Reading an antibody interface through its mutants

The target, a DUF3795 domain-containing protein: MSQNQIIAVCGLICSECDIFRASENPQIAQDIAKWFKTEQGKDINIENIRCDGCRGNRNQHWSPNCWILKCCVDNRNLDYCYQCEQFPCDNLAEWADGCRSYQDALERLKKMLK

The starting antibody Fv: VH: EVQLQQSGVELVRAGSSVKMSCKASGYTYISSDMNWVKQRPGQGLEWIGYNNTGSGKAAYNEKFKGKTTLTVDKSSSTAYMQLRSLTSEDSAVYFCAREPPFSKYYILAYWGQGTTLTVSS VL: DIQMTQIPSSLSASLGDRVSISCRASQDIRKHLNWYQQKPDGTIKLLIYFSSKLYSGVPSRFSGSGSGTDYSLTISNLEQEDIATYFCQQYRIDPWTFGGGTKLEIK

Co-folded model of the target and the binder:
């Protein structure tokens, strides 16, 4: 069975992320740039609308200063938060609180631990 | 700007099925969750579930499992809700409501005009 | 399911008045609460999210507050266009649930 999912350190599925997909689909990147301009009043350089994932080129990551990425990869040299001895830590639980996709990510990590 | 255009009034017989649509304009290549909400006359709102417009993932309020099927056609930027085994309790206005992309808050920021369903016996 | 109790179910006020609508959750929802306005023609729009944050384009006479189980929507300086039914909605725990609504009339 082919494994097409790319799972971030936090449990989000990169292959389902529009920013990650925008790296290879310019129509997605164009819509994202238009959305930020129209709905948020922000001019985003379309060439920066890309993401190589948490274990890829950090300069090509949408959120290179993400606190989860820094904690998991930079500080602890881990592949996933579930590998941390404090998992699930209070900060990660608070991050997931009130956001369905982030709660799904946390539950995915819990299943991967088992 | 995101605009949601819902299909027209439905008048159907009990026991049949109906499929209504919600077409989005603007930002067609960005995914987000399309929600569906039921409003019976003179009553409040009930959340039915959502369908992610990119992945096609659907999740349902348990009350509406078995009654509803949520689908998305990405090529036409249209979300669909099918209701089956219709009864008079299904007579209501049904709204589609879309969450903004890239938001850490789950909010129903964009609403369709509603589709009125009347089920006759 | 989290029950959302909204009070009052209806109210009548004068132009320029200040009114408040109460919304109580059956358990702590940690400010995961939105307010919606439904106009008489049936159209719905978002007013307030995360208990107190004003959505883009919404007049500043609308404000929200609260935490835990108790929340409120305040409308100051009522205008004719504020004739509507107002709903609170929690998104802390599935299924998402709405309050019963408050029908506001201007006398």
């Amino acid at each position: 069975m082919s494994q097409n999912q790319i799972i971030a350190v936090c449990g989000l599925i990169c292959s389902e992320c529009d920013i990650f997909r925008a790296s290879e689909n310019p129509q997605i990147a164009q819509d994202i740039a238009k959305w930020f301009k129209t709905e948020q009043g922000k001019d985003i350089n379309i060439e920066n609308i890309r993401c190589d994932g948490c274990r890829g080129n950090r300069n090509q990551h949408w959120s290179p200063n993400c606190w989860i990425l820094k904690c998991c990869v930079d500080n602890r040299n881990l592949d996933y938060c579930y590998q941390c001895e404090q998992f699930p830590c209070d900060n990660l639980a608070e991050w997931a609180d009130g956001c369905r996709s982030y709660q799904d990510a946390l539950e995915r990590l819990k299943k991967m631990l088992k | 700007e995101v605009q949601l255009q819902q299909s027209g009034v439905e008048l159907v017989r009990a026991g049949s099925s109906v499929k209504m649509s919600c077409k989005a304009s603007g930002y067609t290549y960005i995914s987000s969750d399309m929600n569906w909400v039921k409003q019976r006359p003179g009553q409040g709102l009930e959340w039915i579930g959502y369908n992610n417009t990119g992945s096609g993932k659907a999740a349902y309020n348990e009350k509406f499992k078995g009654k509803t099927t949520l689908t998305v056609d990405k090529s036409s930027s249209t979300a669909y809700m099918q209701l089956r085994s219709l009864t008079s309790e299904d007579s209501a206005v049904y709204f589609c409501a879309r969450e903004p992309p890239f938001s850490k808050y789950y909010i129903l920021a964009y609403w369709g005009q509603g589709t009125t369903l009347t089920v006759s016996s | 399911d989290i029950q959302m109790t909204q009070i009052p179910s209806s109210l009548s006020a004068s132009l320029g008045d200040r009114v408040s609508i109460s919304c109580r959750a059956s358990q702590d929802i940690r400010k995961h609460l939105n307010w919606y306005q439904q106009k008489p023609d049936g159209t719905i729009k978002l007013l307030i999210y995360f208990s107190s944050k004003l959505y883009s384009g919404v007049p500043s006479r609308f404000s929200g507050s609260g935490s835990g189980t108790d929340y409120s929507l305040t409308i100051s300086n009522l205008e004719q266009e504020d004739i509507a039914t107002y709903f609170c909605q929690q998104y802390r725990i599935d299924p998402w649930t709405f309050g019963g609504g408050t029908k506001l009339e201007i006398k």

The site is mostly helical. The heavy chain (HC) covers a hydrophobic patch around target Ile32, Trp35 and Phe36, edged by Asp18, Asp31 and Glu39. Together with the light chain (LC), it also meets the target stretch from Asp97 to Ser101. Binder residues always carry HC or LC, unprefixed residues are the target's, and numbering is sequential along each chain. Every structure and binding effect here is computed rather than measured. Each mutant is built from and compared with the working design, the best so far.

Mutant 1. HC I30V/S31A/F102S changes two hydrophobic residues that meet Ile32 and Trp35, plus a serine hydrogen-bonded to Asp18. The mutant ranks far lower, and the model cannot place it reliably. Shrinking all three probably hollows out the interface, though their effects cannot be separated.

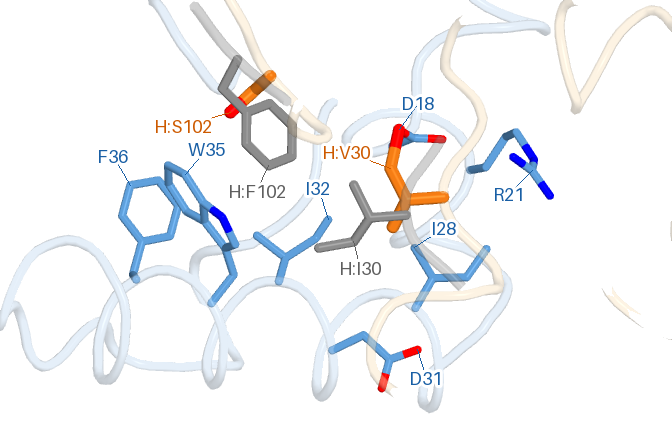
HC I30V and F102S near Asp18, Ile32, Trp35 and Phe36, with old side chains gray, new ones orange and target residues blue. In every panel, a dashed line is a polar contact in that particular model; the text counts only contacts that most of the models share.

Mutant 2. HC Y27K replaces a tyrosine that lies against Lys34 and Trp35 and hydrogen-bonds to Glu39. The predicted loss is large, and no dependable binding geometry emerges. Lysine presumably lacks the ring's broad surface and brings positive charge close to Lys34.

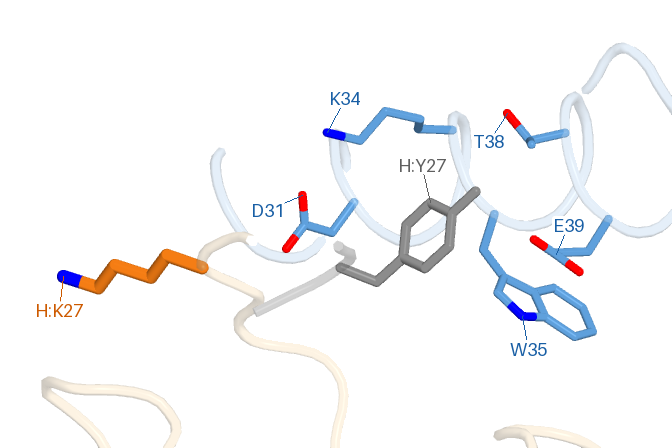
HC Y27K, superimposed on the earlier pose, near Lys34, Trp35 and Glu39.

Mutant 3. HC Y27H/Y50Q with LC D94Y alters the same tyrosine and two partners of Arg100, a ring and a salt-bridging aspartate. The modelled interface deteriorates. HC His27 keeps Lys34 and Trp35 but bonds to Thr38 instead of Glu39, while HC Gln50 and LC Tyr94 both hydrogen-bond to Arg100. These neutral bonds may not repay the lost charge pair.

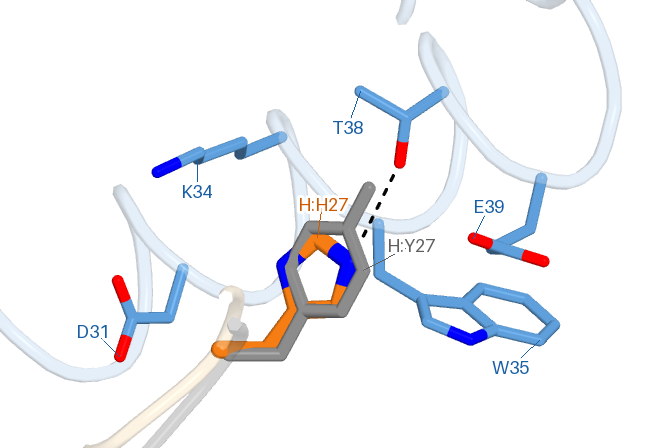
HC Y27H among Lys34, Trp35, Thr38 and Glu39.

Mutant 4. HC Y110F removes the hydroxyl from a ring that only grazes Trp35 and Glu39. The ranking is essentially unchanged, and tyrosine stays. The phenylalanine makes no persistent contact, suggesting little depends on this hydroxyl at this stage.

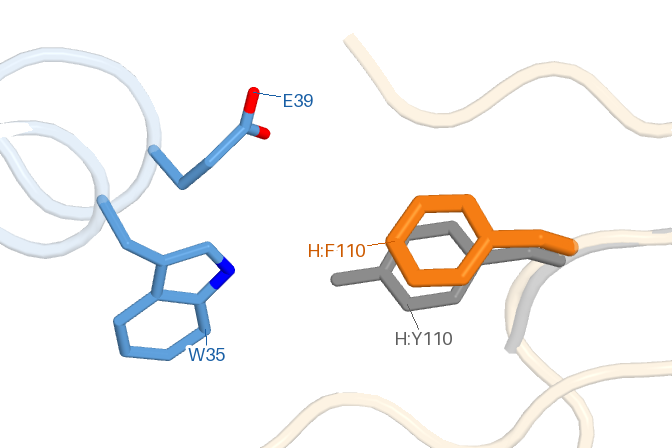
HC Y110F near Trp35 and Glu39.

Mutant 5. HC P101S exchanges a CDR-H3 proline resting on Trp35. This mutant ranks higher and becomes the working design. The serine has no stable contact, but HC Pro100 and HC Ser103 now reach Trp35, and HC Tyr27 reaches Asp31, although some contacts elsewhere lapse. Releasing proline's backbone constraint may let the loop settle around the tryptophan.

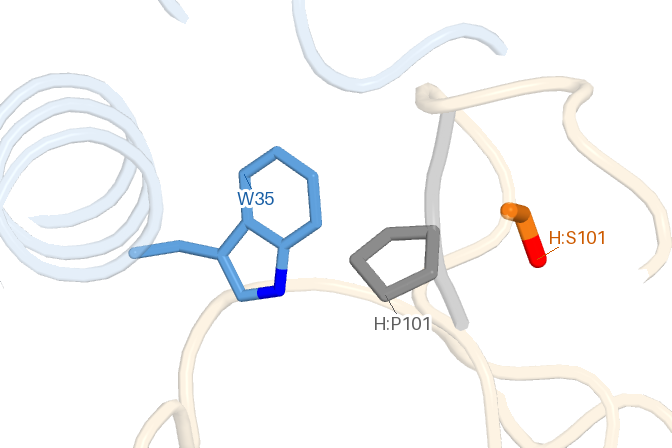
HC P101S beside Trp35.

Mutant 6. HC Y105F takes the hydroxyl from a tyrosine that skims Trp35 and Gln40. By the model, the mutant is less likely to bind. The new ring has no lasting target contact, and CDR-H1 trades some contacts for others, which does not clearly explain the loss.

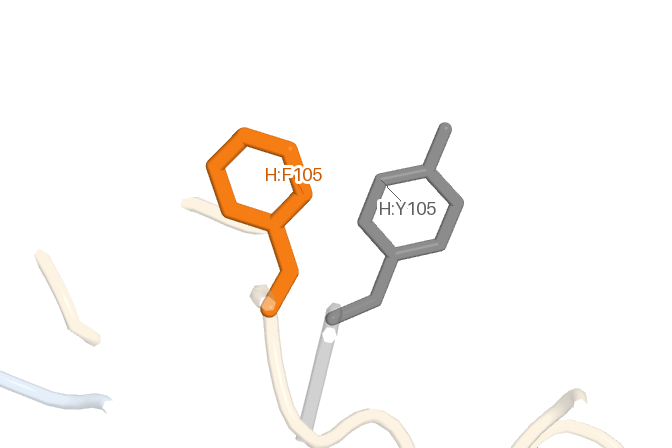
HC Y105F, with the old binder superimposed on the new pose and no target residue close enough to draw.

Mutant 7. HC Y27L puts an aliphatic side chain where tyrosine touches Asp31, Lys34 and Trp35 and bonds to Glu39. It ranks lower. Leucine keeps the first three contacts but cannot make the hydrogen bond, and CDR-H3 loses contacts with Trp35 and Phe36. Since lysine also fares poorly, the position seems to favor a large ring with a polar tip.

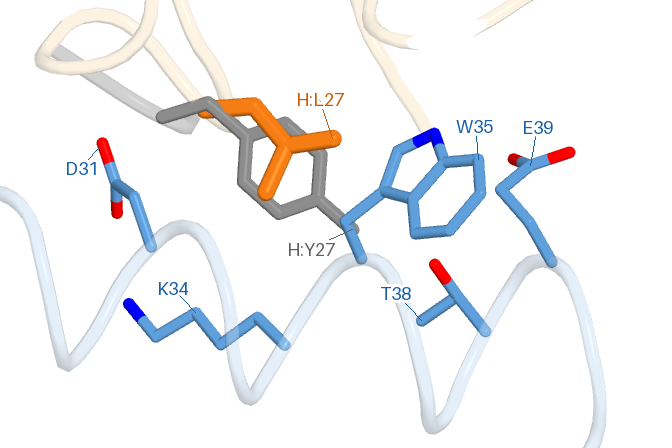
HC Y27L near Asp31, Lys34, Trp35 and Glu39.

Mutant 8. HC S31Y/Y105S with LC H32L changes the serine bonded to Asp18, the peripheral tyrosine, and a histidine that touches Gly98 and bonds to the Asp97 backbone. The result is a predicted loss. HC Tyr31 only brushes Asp18, and the other two new residues make no regular contact. Losing hydrogen bonds in both parts of the site is a plausible cause.

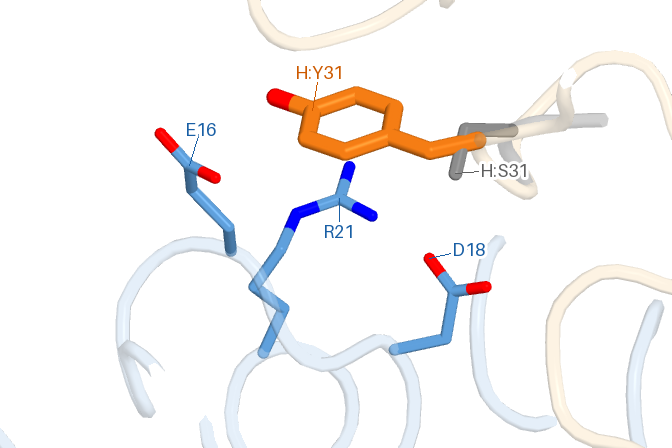
HC S31Y near Glu16, Asp18 and Arg21.

Mutant 9. HC S31D/Y105R with LC R30L revisits those two HC positions and replaces an arginine salt-bridged to Glu94 and Asp97. The mutant ranks much lower, with no trustworthy pose. An aspartate facing Asp18 could be repelled, but no mutation is tested alone here.

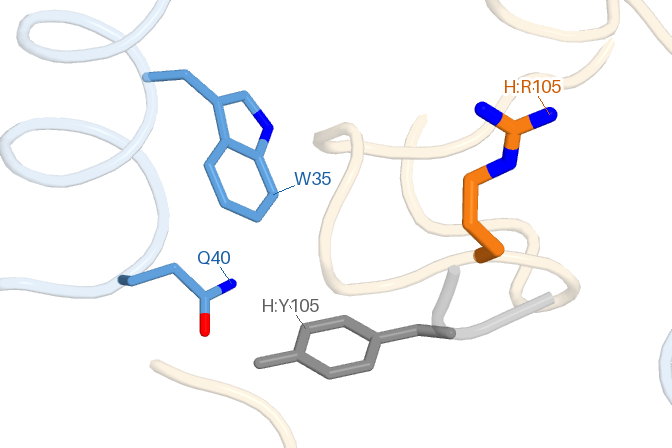
HC Y105R, superimposed on the earlier pose, near Trp35 and Gln40.

Mutant 10. HC Y106E replaces a tyrosine that lies along Cys99 and Arg100 and hydrogen-bonds to Ser101. The modelled interface improves, and the mutation joins the working design. Glutamate retains the Cys99 and Arg100 contacts and bonds to the Arg100 backbone instead. Negative charge probably suits the arginine's surroundings, although no salt bridge appears.

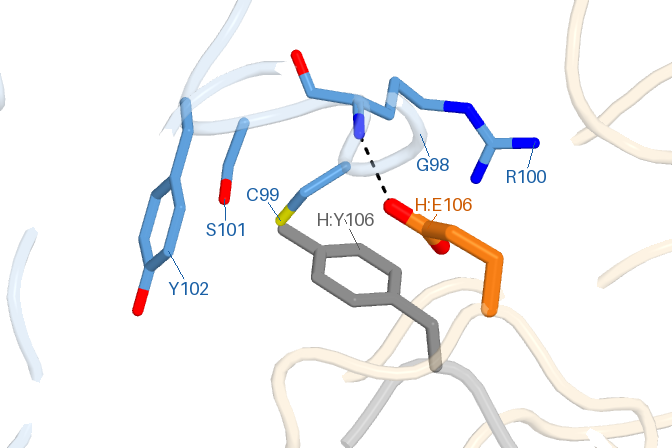
HC Y106E beside Cys99, Arg100 and Ser101.

Mutant 11. HC G26P/Y29K with LC R92A alters a glycine bonded through its backbone to Lys34, a tyrosine against Gln27, Ile28 and Asp31, and an arginine paired with Asp97. A large predicted loss follows. The proline and alanine lose hold of the target, and HC Lys29 drops the Gln27 hydrogen bond. HC Tyr27 also loses Lys34, Trp35 and Glu39, so CDR-H1 may be displaced.

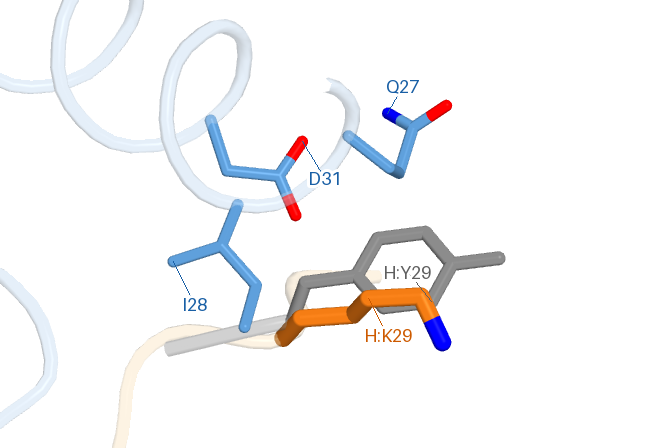
HC Y29K near Gln27, Ile28 and Asp31.

Mutant 12. HC Y29S changes only that tyrosine, which covers Ile28 and hydrogen-bonds to Gln27. Binding becomes less likely, by the model. Serine keeps the backbone bond to Asp31 and adds one from its side chain, but reaches neither Gln27 nor Ile28. The extra bond apparently cannot replace the ring's coverage.

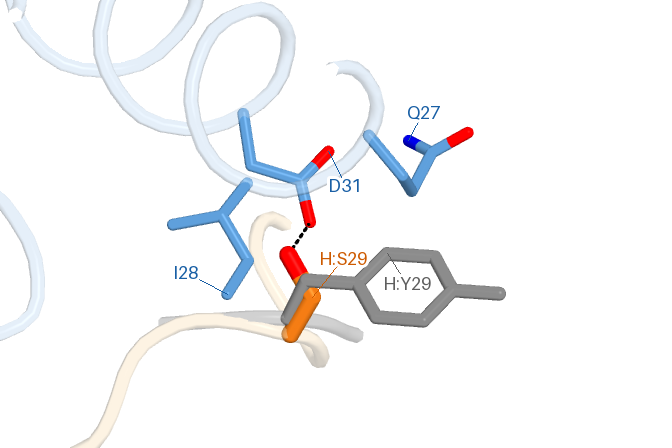
HC Y29S facing Gln27, Ile28 and Asp31.

Mutant 13. HC I30F/N35D with LC W96L changes the isoleucine nestled among Asp18, Asp31, Ile32 and Trp35, an asparagine at the fringe of Arg100, and a tryptophan against that arginine. The modelled interface deteriorates sharply. HC Asp35 gains a salt bridge to Arg100, but LC Leu96 hardly reaches it, and HC Phe30 only grazes Asp18 and Arg21. The ring may be too bulky for the isoleucine's place, and lost packing probably outweighs the new charge pair.

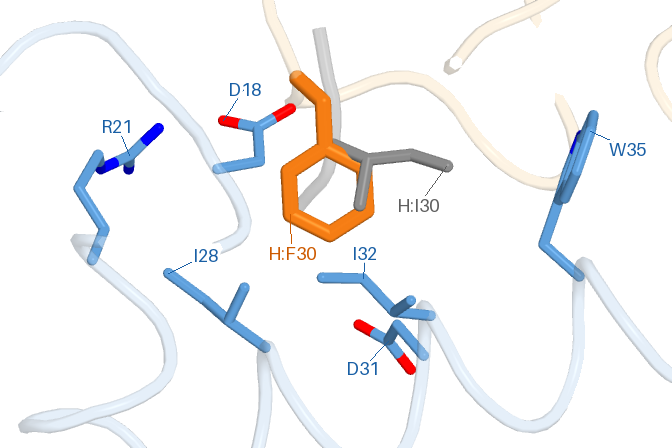
HC I30F near Asp18, Arg21, Ile32 and Trp35.

Mutant 14. HC Y50L/G54Y with LC R30N replaces a tyrosine against Arg100, a glycine without regular target contact, and the arginine bridging Glu94 and Asp97. This is a predicted gain, and all three enter the working design. HC Leu50 still meets Arg100, HC Tyr54 lies against Glu16 and Arg21, LC Asn30 hydrogen-bonds to Asp97, and HC Glu106 gains bonds to Ser101. The added aromatic surface may help, but credit belongs to the set.

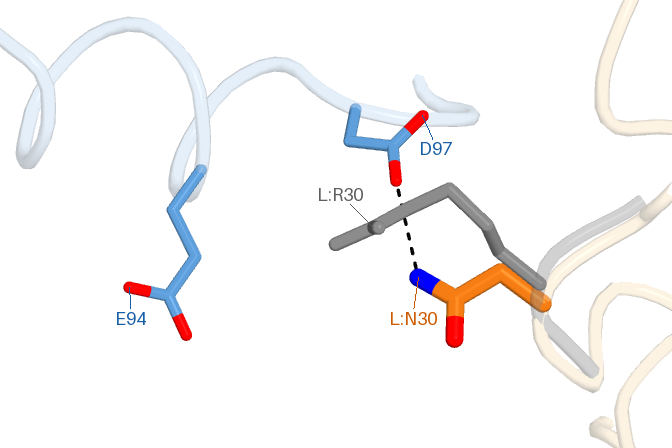
LC R30N near Glu94 and Asp97.

Mutant 15. HC S55D adds charge where serine touches Glu16. The mutant ranks far lower. The aspartate sits close to Glu16, HC Tyr54 loses that residue, and HC Phe102 loses Phe36. Repulsion between the carboxylates is the likely cause.

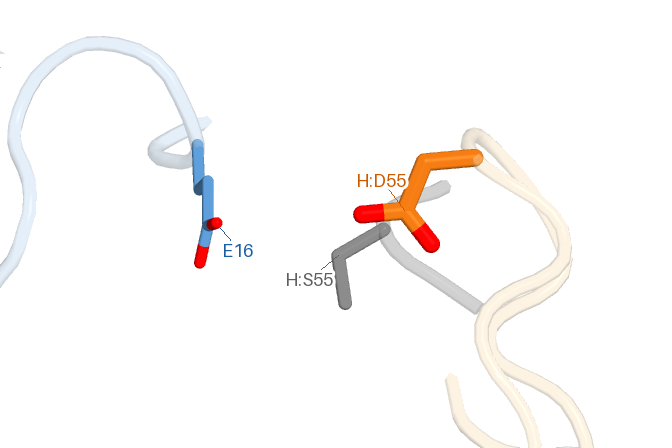
HC S55D beside Glu16.

The best design is mutant 14, which carries HC Y50L/G54Y/P101S/Y106E and LC R30N and ranks far above the start, with a confidently modelled interface.

Its sequence: VH: EVQLQQSGVELVRAGSSVKMSCKASGYTYISSDMNWVKQRPGQGLEWIGLNNTYSGKAAYNEKFKGKTTLTVDKSSSTAYMQLRSLTSEDSAVYFCAREPSFSKYEILAYWGQGTTLTVSS VL: DIQMTQIPSSLSASLGDRVSISCRASQDINKHLNWYQQKPDGTIKLLIYFSSKLYSGVPSRFSGSGSGTDYSLTISNLEQEDIATYFCQQYRIDPWTFGGGTKLEIK

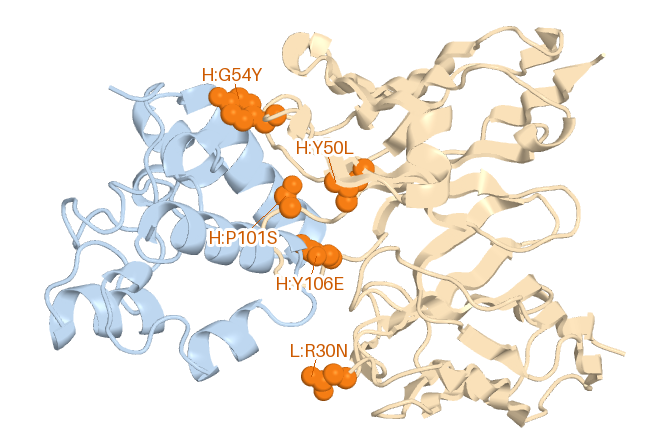
The final complex, with the target pale blue, the binder pale orange and side chains differing from the start as orange spheres.

On the target's helical face, the predictions favor tyrosines at HC 27, against Lys34 and Trp35, and HC 29, against Gln27 and Ile28. Hydrophobic HC Ile30 and HC Phe102 cover Ile32 and Trp35, and small, polar HC Ser31 bonds to Asp18, although these three change only in combinations. Serine is preferred to proline at HC 101, and tyrosine to phenylalanine at HC 105.

Around Arg100, the model favors glutamate at HC 106, and the best design retains the charge of LC Asp94 and the ring of LC Trp96. Asp97 takes polar or positive partners in LC Asn30, LC His32 and LC Arg92. HC Tyr54, part of a favorable set, extends the interface to Glu16 and Arg21.

The predictions argue against shrinking the CDR-H1 tyrosines, trading broad packing for a single polar contact, and placing acid beside Glu16 or, less certainly, Asp18.